A glutamate on an exposed helix lies at the heart of the site considered here, on an enoyl-CoA hydratase from Alphaproteobacteria. Two aspartates and a lysine share its helix, and the neighboring strands carry arginines, another glutamate and several small nonpolar side chains. The binder is a nanobody, numbered sequentially along its chain rather than by an antibody convention. All structures and effects on binding described here come from computational prediction, not from experiment.

The target sequence is: MANFVRTVLEERPEGKVARVAIDNQRKLNTLNSRVIGELNDTLASLDDDKDIAVLVLTGAGEKSFVGGADISEMVGLDPATARTFITNMHHACRRARFFHAPVIARVNGFSLGAGMELAAACDLVIACKSAQFSMPEVRVGIPSVIDAALLPRILGFNLARDLVLTGRSLSAQEAFDAGLVQRLAEDDALDAEVEKAVDEILEGGRTAMAIQKQLCNDWENNSLRDGIQLGIDAFSRSYESDEPQRMMEKFLNRPR

The starting nanobody is: EVQLVESGGGLVQTGDSLRLSCAASGSDISNAVVAWFRQAPGKQRELVARVISADKTYYADFAKVRFTISRDTAKQTVYLQMSSLRPEDTAVYYCAVLKNGERYWGQGTQVTVSS

The predicted pose of the binder on its target:
């Protein structure tokens, strides 16, 4: 009866905070085709709401962020249906990565396989200390694919190879030290750390944030030289609204 | 599921003080993000104060000097101490808790400040 993807919108003076929870707790928040479809539909619908200033993505409960793809479904795939399944999984990661506003992965536990890929596709990863990350696909006879390709860029090539070839776990502390996790919290303080990041994001200009996130994505696919030129163009584009003037005037008039 | 019940509202005069309470049950809120919001007639609900952690508290500009949010973890209760009340503070005050990534609301308590 209950939906697998739950959404709460919170009004703030700076814009809306969207809180999205994947809720398949009995299966450690694993992703079957229905959960993937609901997540895709939810992220697409929320992306149409340009008043959303930040999105927080998490797993319901206390044990798992996302425990991976559903092995019970995957055992029945053939080459054609495998392509469809994994393409829809990639679309969910892509929708997080290209969402118009910053996306925070609130990693509250297991972040395995597709779960690690989904976390890596978010703009910020904030994890509790008990969280664990792994890419264990080879242990069930499939490769780590799609958004696992982000991992060499985040972790370096050799740590990424270690993870996808051994399937071993990476602790939250190791993921923080390696750069996948930007902020690490005690298990009971995870929401406080996420709210600090939300507040910092909300202090930024709405239009500037959208342009900045697009520019961050552009940097990943372009040379240093081209990325600099894209930034010059983005800077010029930011002045097509009056947001820079309004916010600079606010800054200049602040109590000193 | 967290259940929140506000109390302590009422009719007071300009300049008075008032302490709102929010009793929490159904889950431990000791490390939750807790907040007070208010909604005046015909206006949107607005944040009054929020405790993110023991060392980090946010107050809206209108509340920074006059209101204090606090938490008693032994009683599982959130407080809003309001002083120097003004007619502009007239609103329904709502307790809110963020726990395990989910937001919970109370039913609200009316505060009315007369001239």
């Amino acid at each position: 009866m209950a939906n697998f993807v739950r959404t709460v919108l919170e009004e703030r003076p700076e814009g809306k905070v969207a809180r999205v929870a994947i809720d398949n707790q009995r299966k450690l928040n694993t992703l079957n085709s229905r959960v993937i479809g609901e997540l895709n539909d939810t992220l697409a619908s929320l992306d149409d709401d340009k008043d959303i200033a930040v999105l927080v993505l998490t797993g319901a409960g206390e044990k798992s962020f996302v425990g991976g793809a559903d092995i019970s479904e995957m055992v029945g795939l053939d080459p054609a249906t495998a392509r469809t399944f994994i393409t829809n999984m990639h679309h969910a990661c892509r929708r997080a990565r290209f969402f118009h506003a910053p996306v925070i992965a609130r990693v509250n536990g297991f972040s395995l396989g597709a779960g690690m890929e989904l976390a890596a596709a978010c703009d910020l990863v904030i994890a509790c200390k008990s969280a664990q990350f792994s890419m264990p696909e080879v242990r069930v006879g499939i490769p780590s694919v799609i958004d696992a390709a982000l991992l060499p860029r985040i972790l370096g090539f050799n740590l990424a190879r270690d993870l996808v070839l051994t399937g071993r776990s990476l602790s939250a502390q190791e993921a923080f030290d390696a750069g996948l996790v930007q902020r690490l919290a005690e298990d009971d303080a995870l929401d406080a750390e996420v709210e600090k990041a939300v507040d910092e994001i909300l202090e930024g200009g709405r239009t500037a944030m959208a342009i900045q996130k697009q520019l961050c994505n552009d940097w990943e696919n372009n040379s240093l030289r081209d990325g600099i030129q894209l930034g010059i163009d983005a800077f010029s584009r930011s002045y097509e609204s009056d947001e820079p003037q309004r916010m600079m005037e606010k800054f200049l008039n602040r109590p000193r | 599921e967290v259940q929140l019940v506000e109390s302590g509202g009422g009719l007071v005069q300009t300049g008075d003080s008032l302490r709102l309470s929010c009793a929490a049950s159904g889950s431990d809120i000791s490390n939750a993000v807790v907040a007070w919001f208010r909604q005046a007639p015909g206006k949107q609900r607005e944040l009054v104060a929020r405790v993110i952690s023991a060392d980090k508290t946010y107050y809206a500009d209108f509340a920074k000097v006059r209101f204090t949010i606090s938490r008693d973890t032994a009683k599982q209760t959130v407080y809003l101490q309001m002083s120097s009340l003004r007619p502009e503070d007239t609103a329904v005050y709502y307790c809110a808790v963020l726990k395990n990534g989910e937001r919970y609301w109370g039913q609200g308590t009316q505060v009315t400040v007369s001239s």

In the starting model, the binder's Val33, Ile52 and Leu98 gather around that central glutamate, the target's Glu195. The binder's Arg50 forms salt bridges with Glu195 and Asp199, while Asn31 hydrogen-bonds to the target's Asp188. CDR3 reaches the strands, where its Glu102 pairs with the target's Arg6 and its Arg103 with Glu10. Every change below is made in the binder, and each mutant is compared with the working design, the best one up to that point.

The first mutant has tyrosine in place of Lys56, in CDR2, and is predicted to diminish binding. The lysine only grazes the target's Lys196, so there seems little to lose. With tyrosine, however, the complex cannot be modelled with confidence, and the contacts offer no explanation. Lys56 stays.

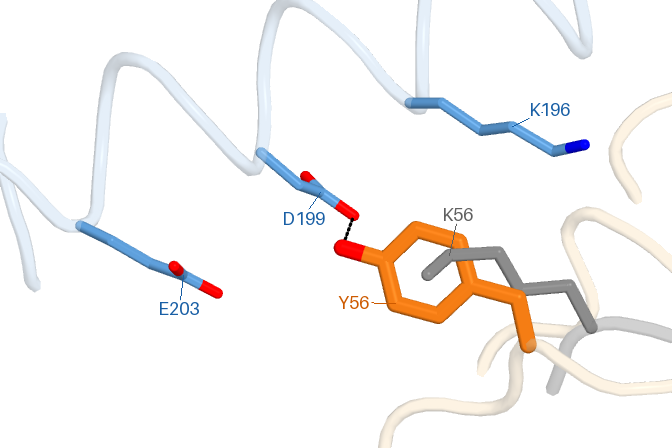
Tyrosine in place of Lys56 near the target's Lys196, Asp199 and Glu203, with the old side chain in gray, the new one in orange and target residues in blue. Throughout, dashed lines are the polar contacts of just the one model drawn; the description keeps to bonds found in a majority of the models.

Tyrosine in place of Val33, in CDR1, underperforms in silico. The valine nestles against Asp191, Ala192 and Glu195 on the target helix, whereas the mutant finds no reliable placement. A large ring may simply not fit where a short, branched side chain already meets the helix, and valine is retained.

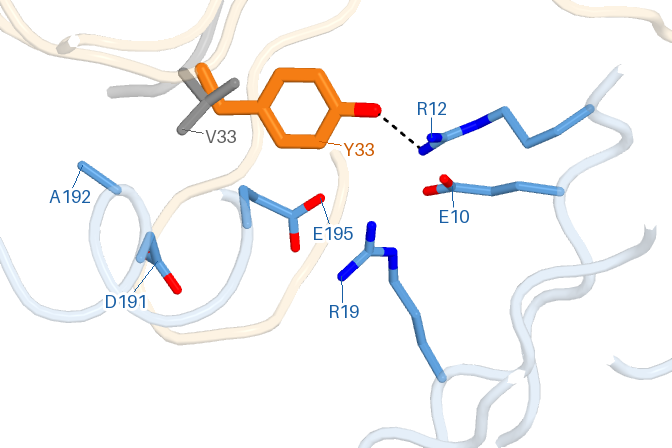
Tyrosine in place of Val33, shown with the target's Arg19, Asp191, Ala192 and Glu195.

The next mutant combines tryptophan in place of Ser53 with aspartate in place of Leu98, and it ranks lower. Ser53, in CDR2, scarcely reaches the target's Lys196, while Leu98, in CDR3, lies against Arg19, Asp191 and Glu195. The mutant's orientation is uncertain. Aspartate would bring negative charge up to two target carboxylates, a plausible liability, but the bulky tryptophan could also be responsible. Neither change is kept.

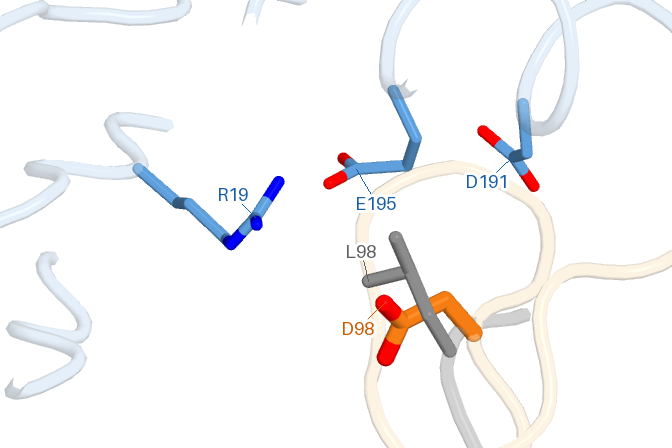
Aspartate in place of Leu98, beside the target's Arg19, Asp191 and Glu195.

Tyrosine in place of Ile52, together with isoleucine in place of Leu98, is predicted to be harmless but no real help. In CDR2, the tyrosine preserves the isoleucine's contacts with the target's Ala192, Glu195 and Lys196 and adds a hydrogen bond to Asp199. At position 98, isoleucine still touches Asp191 and Glu195 but loses Arg19. A gain may be offsetting a loss, or both may matter little. The working design is unchanged.

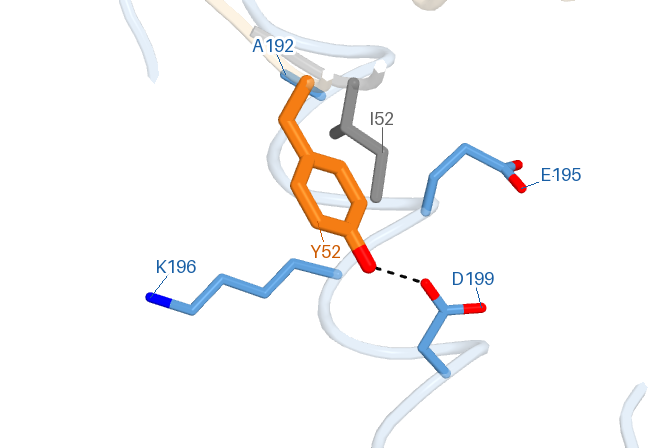
Tyrosine in place of Ile52, with the target's Ala192, Glu195, Lys196 and Asp199.

With threonine in place of Tyr58, the nanobody is superior by the score. Neither side chain at this CDR2 position makes a lasting contact with the target, so the contacts do not account for the gain. An indirect effect on the loop is possible. Thr58 enters the working design.

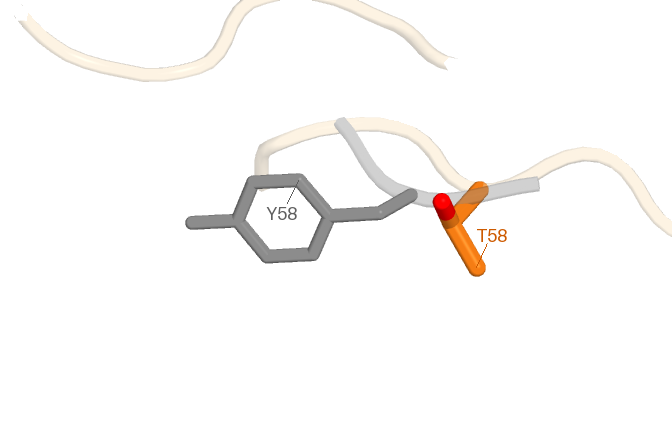
Threonine in place of Tyr58, with no target residue near enough to be drawn.

Tyrosine in place of Lys56 now returns alongside phenylalanine in place of Arg103, and the pair is predicted to boost binding. Tyr56 rests against the target's Lys196 and Asp199 and hydrogen-bonds to the latter. Arg103 had a salt bridge with Glu10, but it also held its positive charge close to the target's Arg19. Phenylalanine gives up the bridge, removes the likely repulsion and lies against both residues. Nearby, Leu98 loses touch with Arg19.

Both changes are carried forward, though their contributions cannot be separated. Since the same tyrosine ranked lower in the starting nanobody, its value may depend on Thr58 or Phe103, or the phenylalanine may supply the gain.

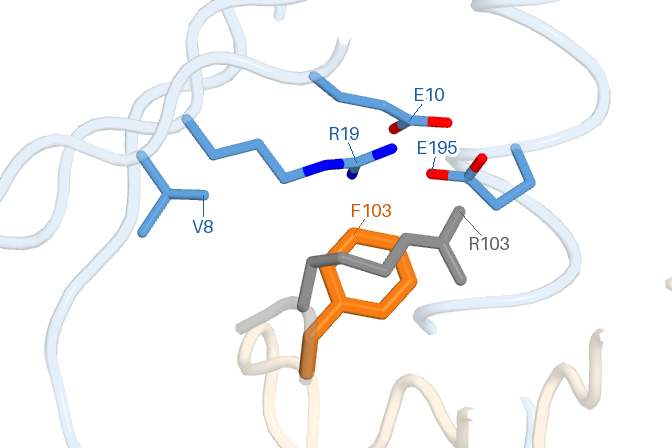
Phenylalanine in place of Arg103, among the target's Val8, Glu10, Arg19 and Glu195.

Lysine in place of Ser53 is predicted to be harmful. Where serine only brushes the target's Lys196, the longer side chain forms a salt bridge with Glu193 but brings its own charge near Lys196. The repulsion may outweigh the new pairing, so a salt bridge has to be judged along with its surroundings. Serine remains.

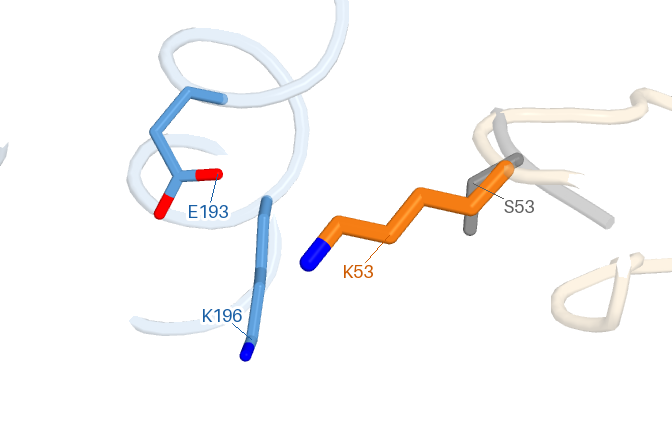
Lysine in place of Ser53, near the target's Glu193 and Lys196.

A mutant with valine in place of Ile52 outperforms the working design in silico. Shorter by one carbon, valine keeps the contacts with the target's Ala192 and Lys196 and lets go of Glu195. It may allow CDR2 to settle more comfortably on the helix, although the earlier tolerance of tyrosine argues against a simple limit on size. Val52 is adopted.

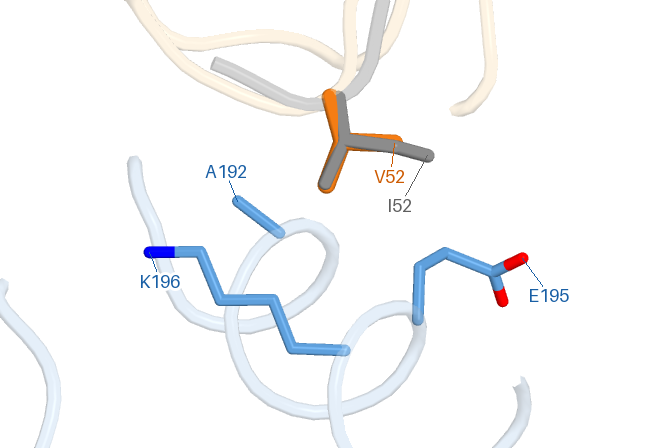
Valine in place of Ile52, facing the target's Ala192, Glu195 and Lys196.

Threonine in place of Ser53, paired with arginine in place of Tyr56, is inferior by the score. In the working design, Ser53 now hydrogen-bonds to the target's Lys196, whereas threonine makes only glancing contact with it and with Ala192. Arg56 forms a salt bridge with Asp199, but the tyrosine's hydrogen bond and its packing against Lys196 and Asp199 are gone. Either loss could explain the result, and both changes are dropped.

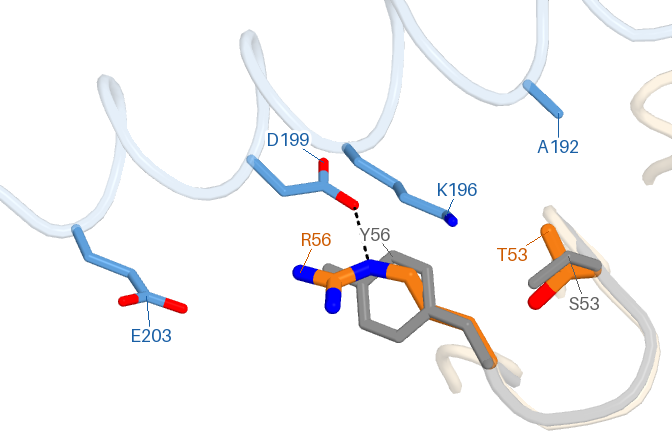
Arginine in place of Tyr56 and threonine in place of Ser53, with the target's Ala192, Lys196, Asp199 and Glu203.

Next come tyrosine in place of Arg50 and proline in place of Ser53, which together rank far lower. No dependable complex emerges. Tyrosine cannot reproduce the salt bridges from this CDR2 arginine to the target's Glu195 and Asp199, while proline has no hydroxyl to offer Lys196 and may distort the loop. The working design stands.

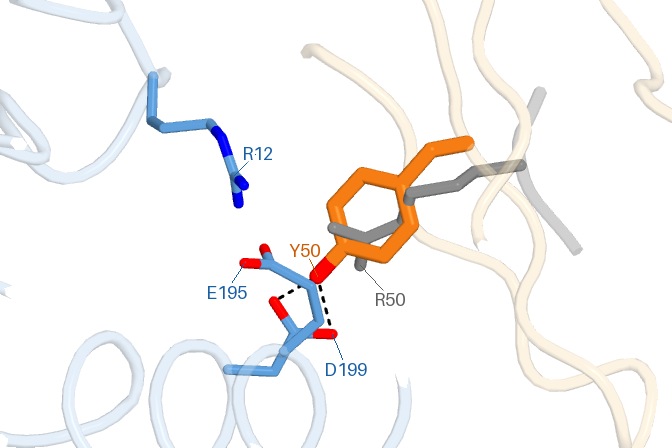
Tyrosine in place of Arg50, beside the target's Arg12, Glu195 and Asp199.

Tyrosine in place of Asn31, combined with glutamine in place of Arg50, is predicted to diminish binding sharply. Asn31, in CDR1, touches and hydrogen-bonds to Asp188 in a target loop. Glutamine at position 50 is polar but lacks the charge to complement the acidic helix. With both interactions disturbed and the binder's placement unresolved, the blame cannot be divided, and the mutant is set aside.

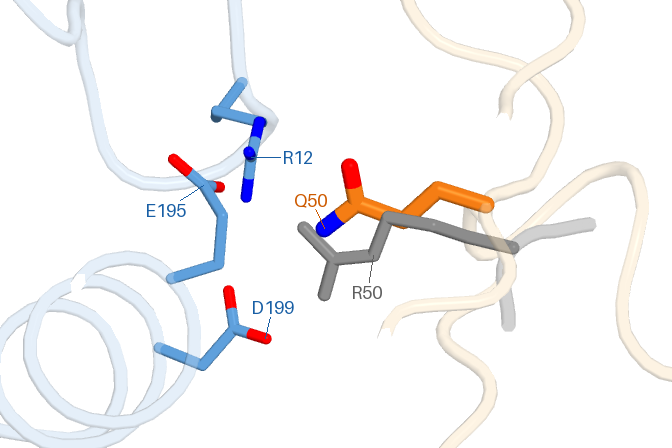
Glutamine in place of Arg50, shown with the target's Arg12, Glu195 and Asp199.

Asparagine in place of Asp55, with proline in place of Gly101, ranks higher. Position 55, in CDR2, has no persistent target contact before or after. In CDR3, the backbone hydrogen bond from Gly101 to the target's Asp191 disappears, as expected for proline, which has no amide hydrogen. Its ring instead sits against Arg19 and Ala21 on the strand.

The binder's neighboring Asn100 also rearranges. It trades a backbone hydrogen bond to Asp191 for one from its side chain, and gains a hydrogen bond to Arg19 and contact with Arg106. Leu98 draws away from Asp191. Proline may steady a loop shape that suits the strands, but removing the charge at position 55 could contribute too. Both changes join the working design.

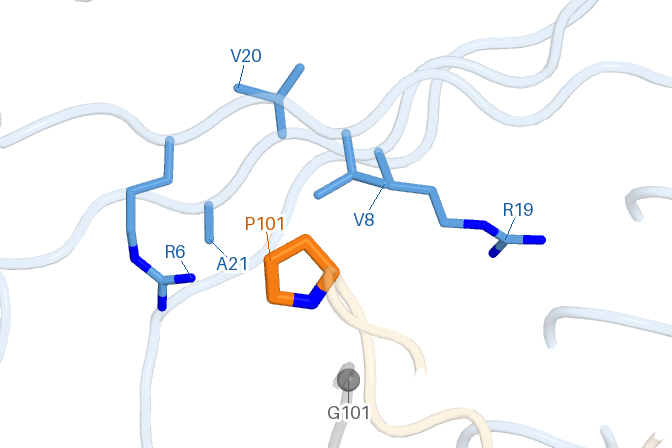
Proline in place of Gly101, with the old binder overlaid on the new pose beside the target's Arg6, Val8, Arg19, Val20 and Ala21.

Lysine in place of Arg50, along with alanine in place of Leu98, underperforms badly in silico. The model gives no trustworthy arrangement. Lysine keeps the positive charge but may not span the target's Glu195 and Asp199 as arginine's broad guanidinium group does. Alanine removes most of a side chain that lay against Arg19 and Glu195, so lysine alone cannot be faulted. Neither is retained.

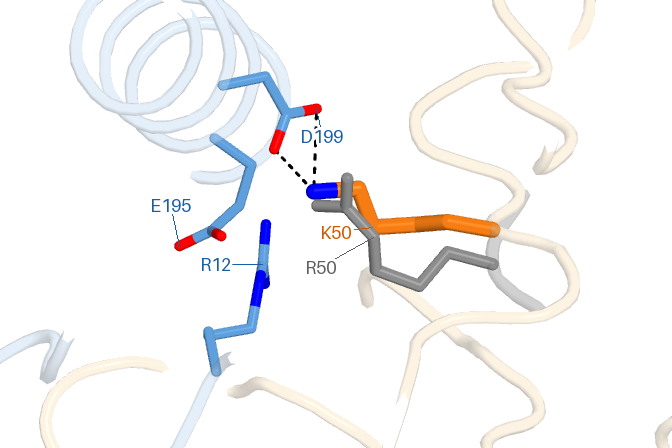
Lysine in place of Arg50, near the target's Arg12, Glu195 and Asp199.

Glutamate in place of Arg50 is predicted to be very harmful. The arginine lies near the target's Arg12, so reversing its charge might seem attractive. Yet the glutamate presses against Glu195 and approaches Asp199, turning salt bridges into encounters between like charges. Added contact from Val52 to Glu195 and Lys196 does not compensate. This single change suggests that the acidic pair matters more here than Arg12, and Arg50 stays.

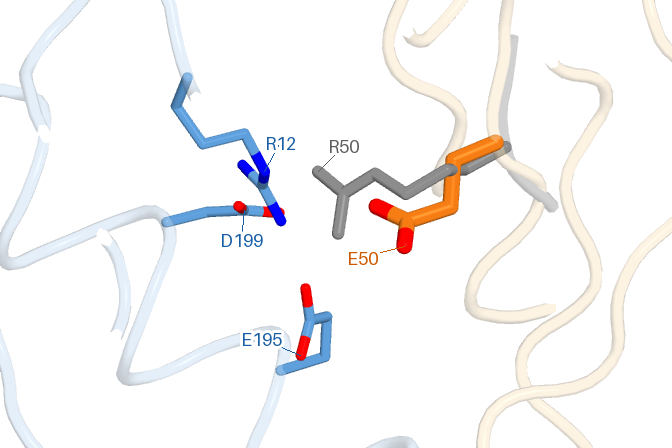
Glutamate in place of Arg50, with the target's Arg12, Glu195 and Asp199.

The best design overall therefore carries Val52, Asn55, Tyr56, Thr58, Pro101 and Phe103. It ranks far higher than the starting nanobody, and its interface is predicted with confidence.

Its sequence is: EVQLVESGGGLVQTGDSLRLSCAASGSDISNAVVAWFRQAPGKQRELVARVVSANYTTYADFAKVRFTISRDTAKQTVYLQMSSLRPEDTAVYYCAVLKNPEFYWGQGTQVTVSS

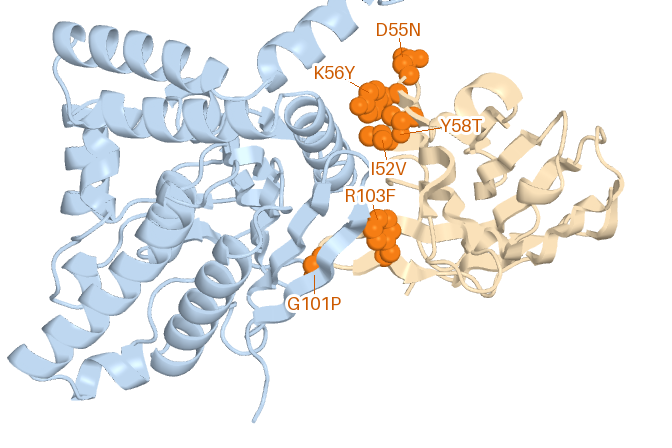
The whole final complex, with the target in pale blue, the binder in pale orange and the side chains that differ from the start as orange spheres.

Above all, the predictions favor arginine at binder position 50, facing the target's Glu195 and Asp199. Every mutant lacking it ranks far lower. Around it, they favor compact nonpolar side chains along the helix, namely Val33, Val52 and Leu98. At the edges, Asn31 offers a hydrogen bond to the target's Asp188, and Tyr56, in the company of Thr58 and Phe103, offers one to Asp199.

Over the strands, the favored CDR3 has a polar Asn100 reaching the target's Arg19 and Asp191, Pro101 against Arg19 and Ala21, an acidic Glu102 for Arg6, and an uncharged Phe103 against Glu10. The predictions disfavor a bulky ring at position 33, negative charge facing the acidic helix, and lysine at position 53 beside the target's Lys196. Serine remains the preferred residue there, and an added salt bridge is not in itself a sign of stronger predicted binding.